Remodelling a three-helix minibinder against a putative nucleic acid-binding protein from Actinomycetes

The target was a putative nucleic acid-binding protein from Actinomycetes, and the sequence used may be only one domain of it. The structures and the binding effects described here were all computed; none was measured.

Target sequence: MTIAVLDANVLIPNALCDLLLRLAEEDLLQPRWSPHIMEEMQRHLPSADPQALRRRVNAMNTAFEDAMVIGYDELIVQMTDHPKDRHVLAAAIRADADLIITCNLRDFPAESCDLHGIEVQHPDDFLLDLLEREPAAIHRVILQ

Starting design, a minibinder of 65 residues: MEKRKEKRKELVKEIFEEFHPDPKEQLEELIEILEELLKKHPKSPNAPILKKIIDKLKEIYKELQ

Predicted starting complex, target first:
């Protein structure tokens, strides 16, 4: 069971977010996110109705009761990855996550993450790994 | 425990119905994601399976016209 922090940039594209949450619903990952991540997601969807965005965030937190990570602010100042994404790594440490899934691998150098036992993957690599390990499950999720 | 999984399944469905009322658009985006994955990893042992999945999704897409 992989505990994975989902960076905002994998939650913003609707089809990718839907795929990741459906995989999580099938217990193929245990998703984690944070107030900073949700705020960033909402900022990148400004044309959406703000009340609808709030309902989406509330539904995500209700569907995945253990996903919201809090209490990581002290860790942010200790992080050495790109300053704008330190909150993501801090949240991953606080959650004891195995993985960060993000499109921006360059913001999470291996030197900053390996010390904490946290791997960083592009969603493409994550999906390919799952397809190798769980082909029937991936086929089922995609073709629902 | 099973009650939680059924409720979670419905909530996940609801999350995307509000923001994705057009299933044709969502399917098109999914096909694009998978085609890009195949393009980046043409030598993967899973490329044939991925291609079959993409072909099936394209058949479904044509039926939604």
């Amino acid at each position: 069971m992989t505990i994975a922090v989902l960076d905002a940039n994998v939650l913003i594209p609707n089809a990718l977010c839907d795929l990741l949450l459906r995989l999580a619903e099938e217990d193929l990952l245990q998703p984690r996110w944070s107030p900073h991540i949700m705020e960033e997601m909402q900022r990148h969807l400004p044309s959406a109705d703000p009340q609808a965005l709030r309902r989406r965030v509330n539904a995500m937190n209700t569907a995945f009761e253990d996903a919201m990570v809090i209490g990581y602010d002290e860790l942010i100042v200790q992080m050495t990855d790109h300053p704008k994404d330190r909150h993501v790594l801090a949240a991953a440490i606080r959650a004891d996550a195995d993985l960060i899934i993000t499109c921006n691998l360059r913001d999470f150098p291996a030197e900053s993450c390996d010390l904490h036992g946290i791997e960083v993957q592009h969603p493409d690599d994550f999906l390919l790994d799952l397809l190798e390990r769980e082909p029937a499950a991936i086929h089922r999720v995609i073709l629902q | 425990m099973e009650k939680r999984k059924e409720k979670r399944k419905e909530l996940v469905k609801e999350i995307f119905e509000e923001f994705h009322p057009d299933p044709k658009e969502q399917l098109e985006e999914l096909i694009e994601i998978l085609e890009e994955l195949l393009k980046k990893h043409p030598k993967s042992p899973n490329a044939p399976i991925l291609k079959k999945i993409i072909d099936k999704l394209k058949e479904i897409y044509k039926e939604l016209q």

The starting design was modelled as three helices joined by short loops. In helix 1, the binder's Arg8, Leu11, Val12, Ile15 and Phe16 lay against a largely helical face of the target that included Leu21, Glu25, Ala59, Ala63 and Phe64. In the loop that followed, Glu18 paired with the target's Arg55, Phe19 sat on Ala52, Leu53 and Arg56, and His20 met Asn14. Helix 2 ran past the target's Ala15 and Leu16 towards Asp124, which was approached by the binder's Leu37 and Lys40. Helix 3 covered the end of the target chain, where Asn46 touched Leu131 and Glu132, and Ile53 and Leu57 reached Ile142. The interface thus combined nonpolar patches with a charged rim. In each round, one or two swaps were made on the running best, which at the outset was this starting design.

1. The first round tested N46P, at the beginning of helix 3. Asn46 had rested on the target's Leu131 and Glu132. The N46P variant showed better predicted binding, and the swap was carried forward. Pro46 itself kept only Leu131, but its neighbours compensated: Pro45 now met Glu132 and Leu50 met Leu131, while Arg4, far away in helix 1, formed a salt bridge with Glu65. A hydrogen bond between His20 and Asn14 disappeared. A likely reason is that a nonpolar side chain suited the surface of Leu131 better than a polar amide did.

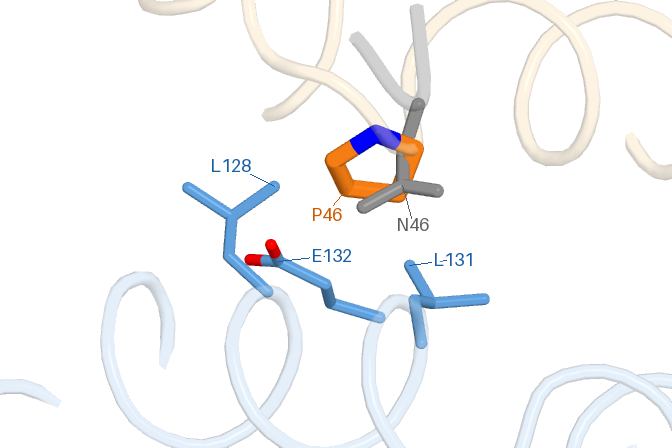
Close-up of N46P, with the old side chain in gray, the new one in orange and the target's Leu128, Leu131 and Glu132 in blue. These views use one predicted model apiece and draw its polar contacts as dashes; the text counts only contacts that most of the models share.

2. The second round placed L37N in helix 2. Leu37 had lain against the target's Asp124 and Leu128. When L37N was modelled, the complex with the target was predicted to be strongly destabilized, and the swap was dropped. The model did not settle on a trustworthy placement for the variant, so no new contacts can be described. The probable cause is polarity: asparagine offers an amide where leucine had offered a nonpolar surface to Leu128.

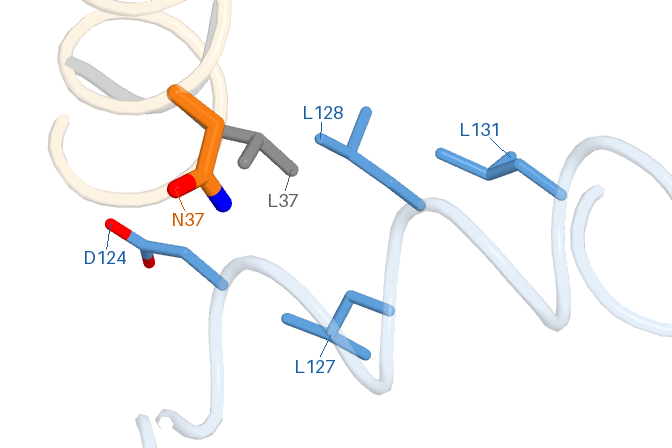
Close-up of L37N, the variant laid onto the earlier design's pose, with the target's Asp124, Leu127, Leu128 and Leu131.

3. The third round tested R8K in helix 1. Arg8 had covered the target's Glu25, Ala63 and Phe64 and had formed a salt bridge with Asp27. The predicted affinity conferred by R8K about equalled that of the running best, so Arg8 was retained. Lys8 kept all three packing contacts but lost the bridge to Asp27, and the bridge between Arg4 and Glu65 vanished as well. The level result suggests that the pairing with Asp27 contributed little beyond what the packing already supplied.

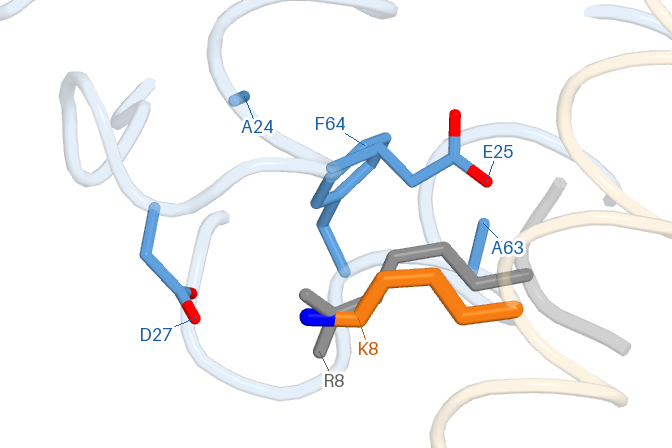
Close-up of R8K, with the target's Ala24, Glu25, Asp27, Ala63 and Phe64.

4. The fourth round tested K5R, one turn earlier in helix 1. By this stage Lys5 only grazed the target's Glu25. The predicted affinity of the K5R variant, set against the running best, came out about even, and Lys5 stayed. Arg5 made equally slight contact with Glu25 and Asp27. Elsewhere, His20 recovered its hydrogen bond to Asn14, while Phe16 lost its contact with Arg56. Position 5 lay at the fringe of the interface, which probably left its side chain little influence.

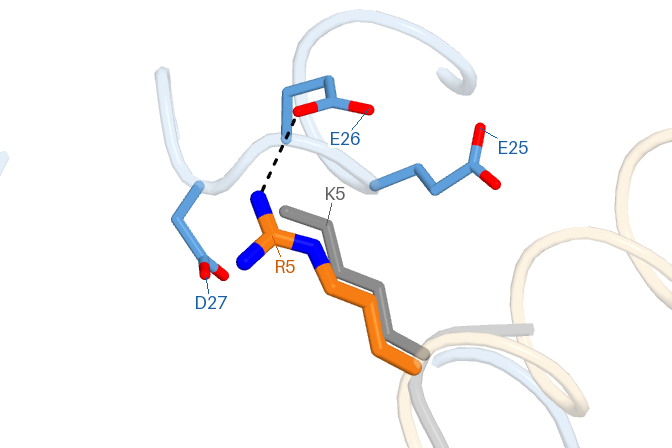
Close-up of K5R, with the target's Glu25, Glu26 and Asp27.

5. The fifth round tested R4E, near the start of helix 1, where Arg4 held a salt bridge with the target's Glu65. The R4E variant showed essentially unchanged predicted binding, and Arg4 was kept. Glu4 had the opposite charge and made no lasting contact with the target. Since losing the bridge cost nothing appreciable, the bridge had probably been worth little, as might be expected of an exposed charge pair at the edge.

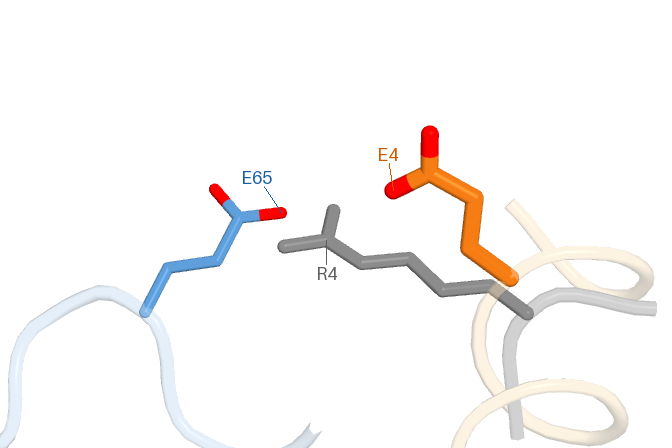
Close-up of R4E, with the target's Glu65.

6. The sixth round combined K24A and H41N. Lys24, in helix 2, had no lasting contact with the target, whereas His41, in the loop after that helix, lay against Leu128. When K24A + H41N was modelled, the complex with the target was predicted to be stabilized, and both swaps were carried forward. Ala24 still touched nothing on the target, Asn41 kept Leu128, and Phe16 lost Arg56. These contacts do not explain the gain, and the two swaps were never tested apart.

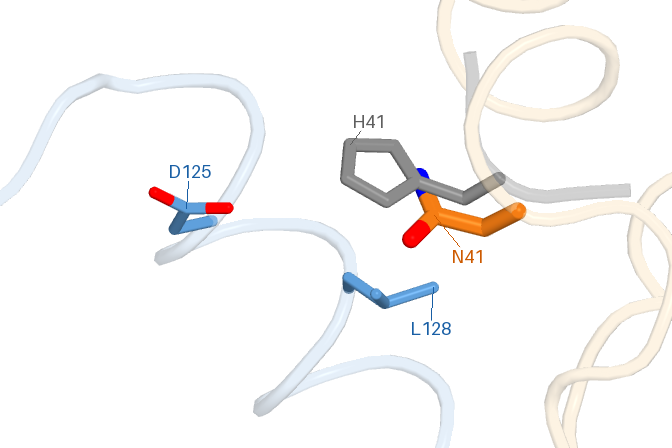
Close-up of H41N, with the target's Asp125 and Leu128.

7. The seventh round tested L57A in helix 3. Leu57 had packed against the target's Ile142 and Leu143 near the end of its chain. The predicted affinity conferred by L57A exceeded that of the running best, and the swap was carried forward. Ala57 itself did little, just brushing Leu143. New contacts appeared elsewhere: Phe16 with Arg22, His20 with Asp18 through a hydrogen bond, and Leu30 with Leu19. The gain therefore cannot be explained by contacts at position 57. A small adjustment of the whole binder is possible, but remains unproven.

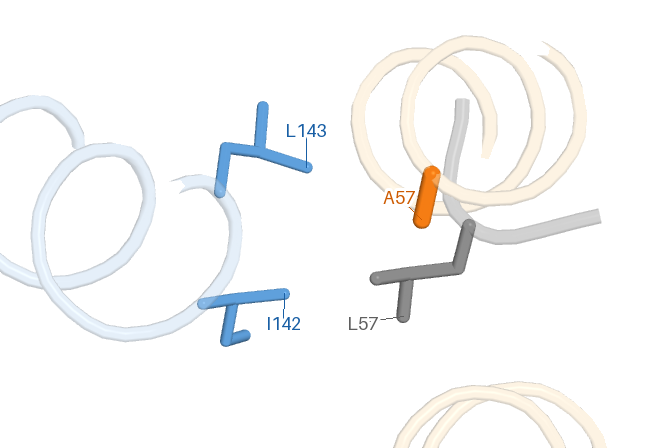
Close-up of L57A, with the target's Ile142 and Leu143.

8. The eighth round combined H20I and L37I. His20, in the loop after helix 1, packed against the target's Asn14 and formed a hydrogen bond with Asp18; Leu37 lay on Asp124, Leu127 and Leu128. The predicted affinity of the H20I + L37I variant, set against the running best, came out ahead, and both swaps were carried forward. Ile20 kept Asn14 but gave up the bond to Asp18, and Ile37 kept all three of its partners. Phe16 exchanged Arg22 for Asn14 and Cys17, the backbone of Lys9 formed a hydrogen bond with Glu25, and Val12 lost Glu25. Isoleucine preserved the nonpolar character of position 37, which may be why that site tolerated the change, but the source of the gain was not isolated.

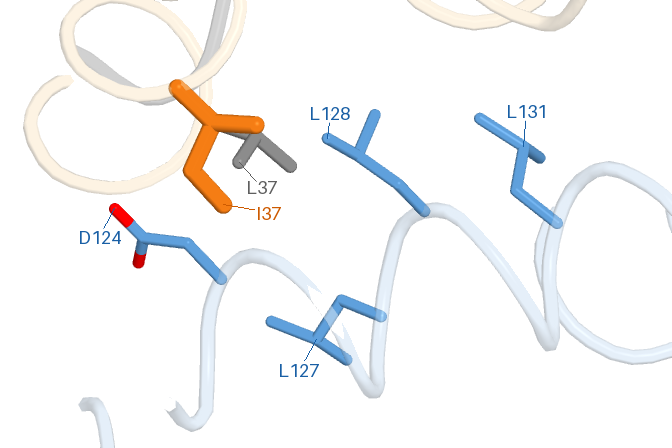
Close-up of L37I, with the target's Asp124, Leu127, Leu128 and Leu131.

9. The ninth round combined V12I in helix 1 with I33L in helix 2. Val12 had packed on the target's Leu21, Arg22 and Phe64, and Ile33 on Ala15 and Leu16. The V12I + I33L variant showed better predicted binding, and both swaps were carried forward. Ile12 kept its partners and added Glu25, while Leu33 kept both of its own. Arg8 shifted: its side chain now made a hydrogen bond to the backbone of Ala63, having let go of Asp27 and the backbone of Glu25. Ile53 gained Leu143, and the backbone bond from Lys9 was lost. The slightly larger side chain at position 12 may have covered more nonpolar surface, although the pair was not separated.

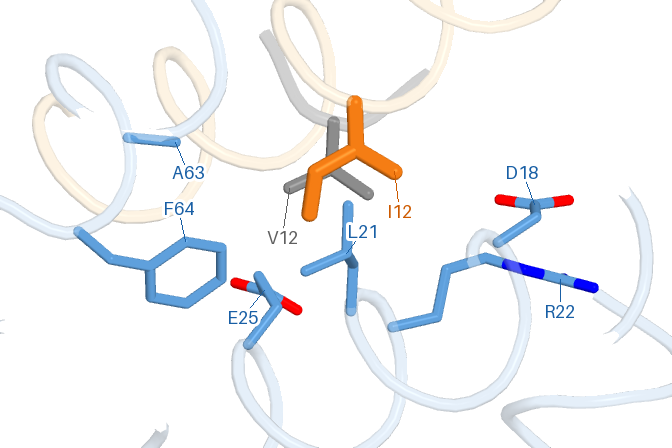
Close-up of V12I, with the target's Asp18, Leu21, Arg22, Glu25, Ala63 and Phe64.

10. The tenth round combined E18D and I49K. Glu18, in the loop after helix 1, touched the target's Ala52 and formed a salt bridge with Arg55; Ile49, in helix 3, packed on Leu131 and Pro135. When E18D + I49K was modelled, the complex with the target was predicted to be stabilized, and both swaps were carried forward. Asp18 kept the contact and the bridge, as its unchanged negative charge would allow. Lys49 kept Leu131 but lost Pro135. The contacts do not account for the improvement or show which swap produced it.

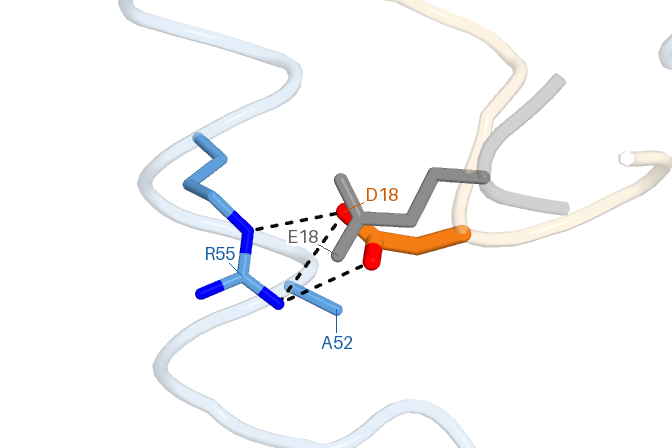
Close-up of E18D, with the target's Ala52 and Arg55.

11. The eleventh round combined I20V and P46A. Ile20 rested on the target's Asn14, and Pro46 on Leu128, Leu131 and Glu132. The predicted affinity conferred by I20V + P46A about equalled that of the running best, and neither swap was kept. Val20 and Ala46 held every one of those contacts. Pro45 gained Glu132, and Ile53 lost Leu143. Both replacements were nonpolar like the residues they replaced, which probably explains the small effect.

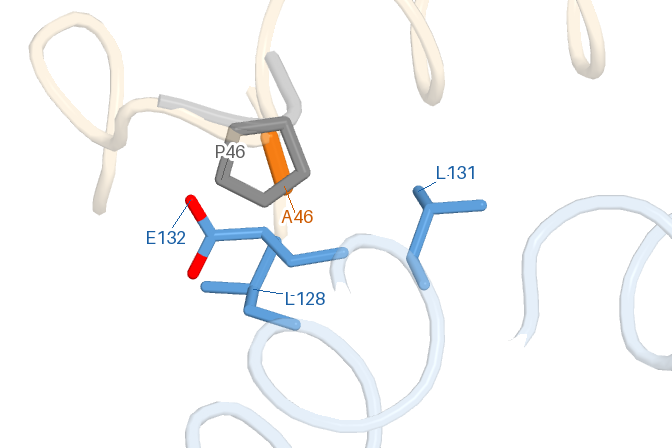
Close-up of P46A, with the target's Leu128, Leu131 and Glu132.

12. The twelfth round combined K5M and K49E. Lys5 lay against the target's Glu25, and Lys49 against Leu131. The predicted affinity of the K5M + K49E variant, set against the running best, came out about even, and both lysines stayed. Met5 made only slight contact with Glu25, Glu49 kept Leu131 despite its reversed charge, and Leu30 gained Leu19. Neither lysine's charge appeared essential, though opposing effects could have cancelled within the pair.

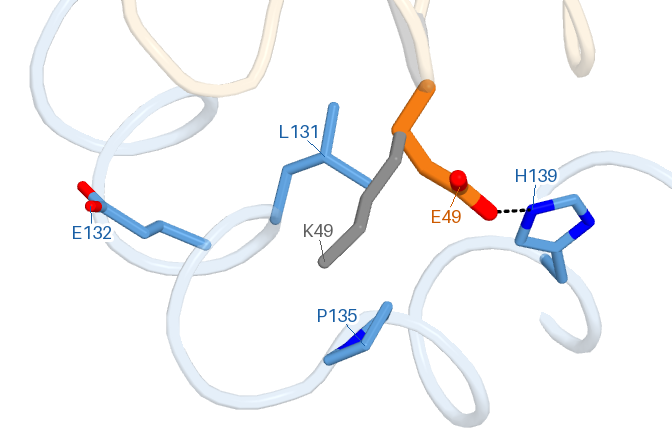
Close-up of K49E, with the target's Leu131, Glu132, Pro135 and His139.

13. The thirteenth round combined P45K and K49L. Pro45, in the loop before helix 3, hardly met the target's Glu132, while Lys49 packed on Leu131. The P45K + K49L variant showed essentially unchanged predicted binding, and the running best was left as it was. Lys45 packed on Glu132 and formed a salt bridge with it, as opposite charges would favour, and Leu49 touched both Leu131 and Pro135. These added contacts brought no clear predicted benefit.

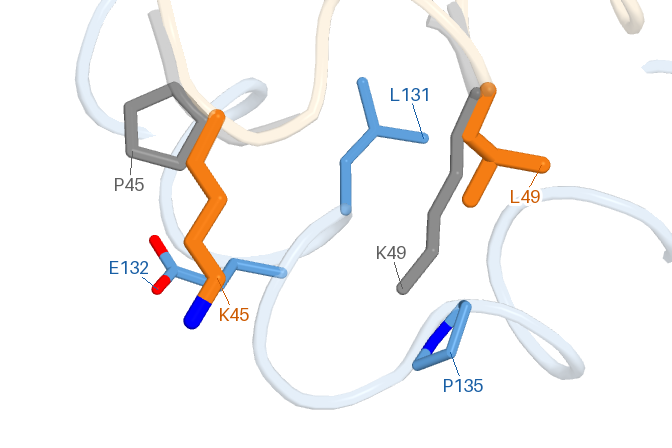
Close-up of P45K and K49L, with the target's Leu131, Glu132 and Pro135.

14. The fourteenth round tested F19T, in the loop after helix 1. Phe19 had packed on five target residues: Leu45, Ala48, Ala52, Leu53 and Arg56. When F19T was modelled, the complex with the target was predicted to be destabilized, and Phe19 was retained. Thr19 lost all five contacts and only skimmed Asn14. Leu11 gained Ala59, but Ile12 lost Arg22. Threonine, small and partly polar, was probably unable to cover the broad nonpolar surface that the aromatic ring had occupied.

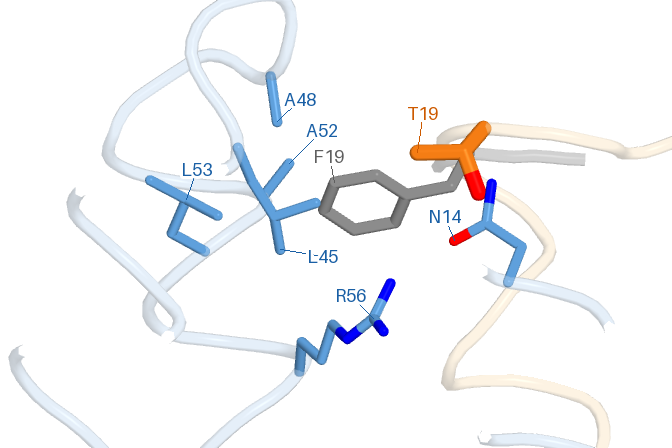
Close-up of F19T, with the target's Asn14, Leu45, Ala48, Ala52, Leu53 and Arg56.

15. The fifteenth round tested I20V alone. Ile20 packed on the target's Asn14. The predicted affinity conferred by I20V about equalled that of the running best, and Ile20 was kept. Val20 made the same contact. The two side chains are both nonpolar and differ by a single carbon, so a small effect was unsurprising.

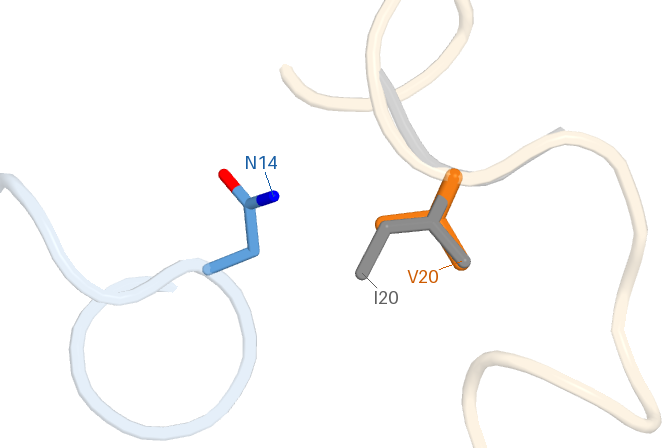
Close-up of I20V, with the target's Asn14.

16. The sixteenth round combined K9S in helix 1 with I37Y in helix 2. Lys9 packed on the target's Glu25, and Ile37 on Asp124 and Leu128. The predicted affinity of the K9S + I37Y variant, set against the running best, came out far behind, and both swaps were rejected. Ser9 met Glu25 through a backbone hydrogen bond, whereas Tyr37 kept Asp124 but lost Leu128. The bulkier, partly polar tyrosine may have fitted poorly beside Leu128, but the share owed to each swap was not resolved.

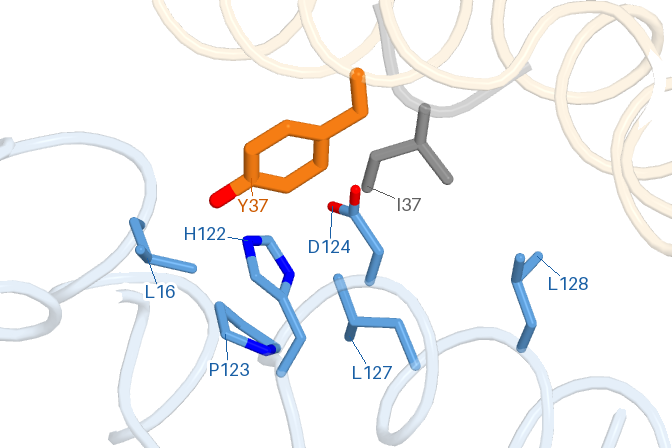
Close-up of I37Y, with the target's Leu16, His122, Pro123, Asp124, Leu127 and Leu128.

17. The seventeenth round tested S44A, in the loop before helix 3, where Ser44 made only marginal contact with the target's Leu128. The S44A variant showed essentially unchanged predicted binding, and Ser44 stayed. Ala44 touched Leu128 just as lightly. With so little contact before or after, the loss of a hydroxyl probably had little to act on.

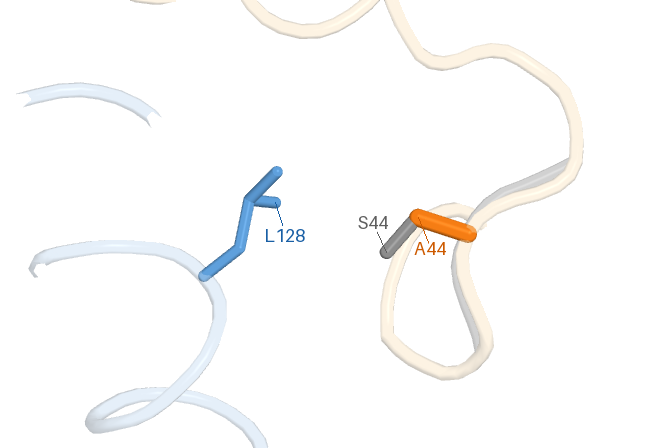
Close-up of S44A, with the target's Leu128.

The overall best was therefore the design reached in the tenth round, which carried N46P, K24A, H41N, L57A, H20I, L37I, V12I, I33L, E18D and I49K. Its predicted binding was far better than that of the starting design.

Final design: MEKRKEKRKELIKEIFEDFIPDPAEQLEELIELLEEILKKNPKSPPAPKLKKIIDKAKEIYKELQ

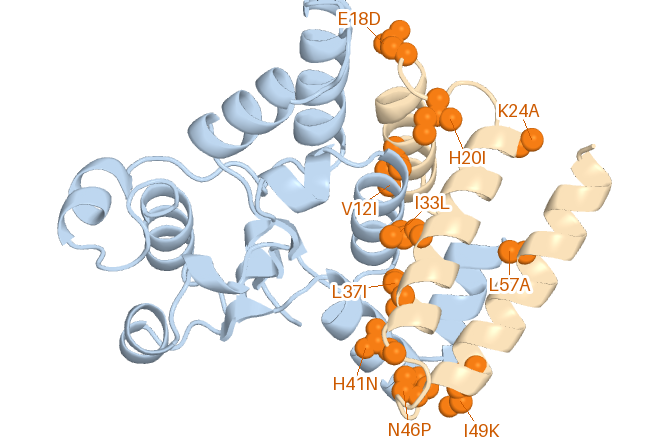
The whole final complex, with the target in pale blue, the binder in pale orange and the side chains that differ from the start shown as orange spheres.

Taken together, the predictions favoured a binder that met this target with a continuous nonpolar face. The clearest requirement was at position 19, where a large aromatic side chain covered Leu45, Ala48, Ala52, Leu53 and Arg56, and where threonine was predicted to be worse. Position 37, facing Asp124 and Leu128, favoured a branched aliphatic residue: leucine and isoleucine both served, asparagine alone was predicted to be far worse, and tyrosine did equally badly, although it was tested together with K9S. Around these sites, the predictions were consistent with aliphatic residues at position 12 against Leu21 and Phe64, at position 33 against Ala15 and Leu16, and at position 20 beside Asn14, where isoleucine and valine were about equal. Position 46, against Leu131, favoured proline over asparagine, and alanine appeared tolerable there in a paired test.

Charge seemed to matter less at the rim. Losing the salt bridges from Arg4 to Glu65 and from Arg8 to Asp27 made little predicted difference, and position 5 tolerated arginine and, in a pair, methionine. Position 49 accepted lysine, glutamate or leucine in paired swaps, so its preference remains open. An acidic residue at position 18 kept its bridge to Arg55 whether it was glutamate or aspartate, but no uncharged residue was tried there.

More contact was not always predicted to be better: at position 57, alanine was favoured over leucine although it touched less of the target. What the predictions advise against is placing polar groups at position 37, shrinking the aromatic residue at position 19, and counting on extra salt bridges at the edge to improve binding.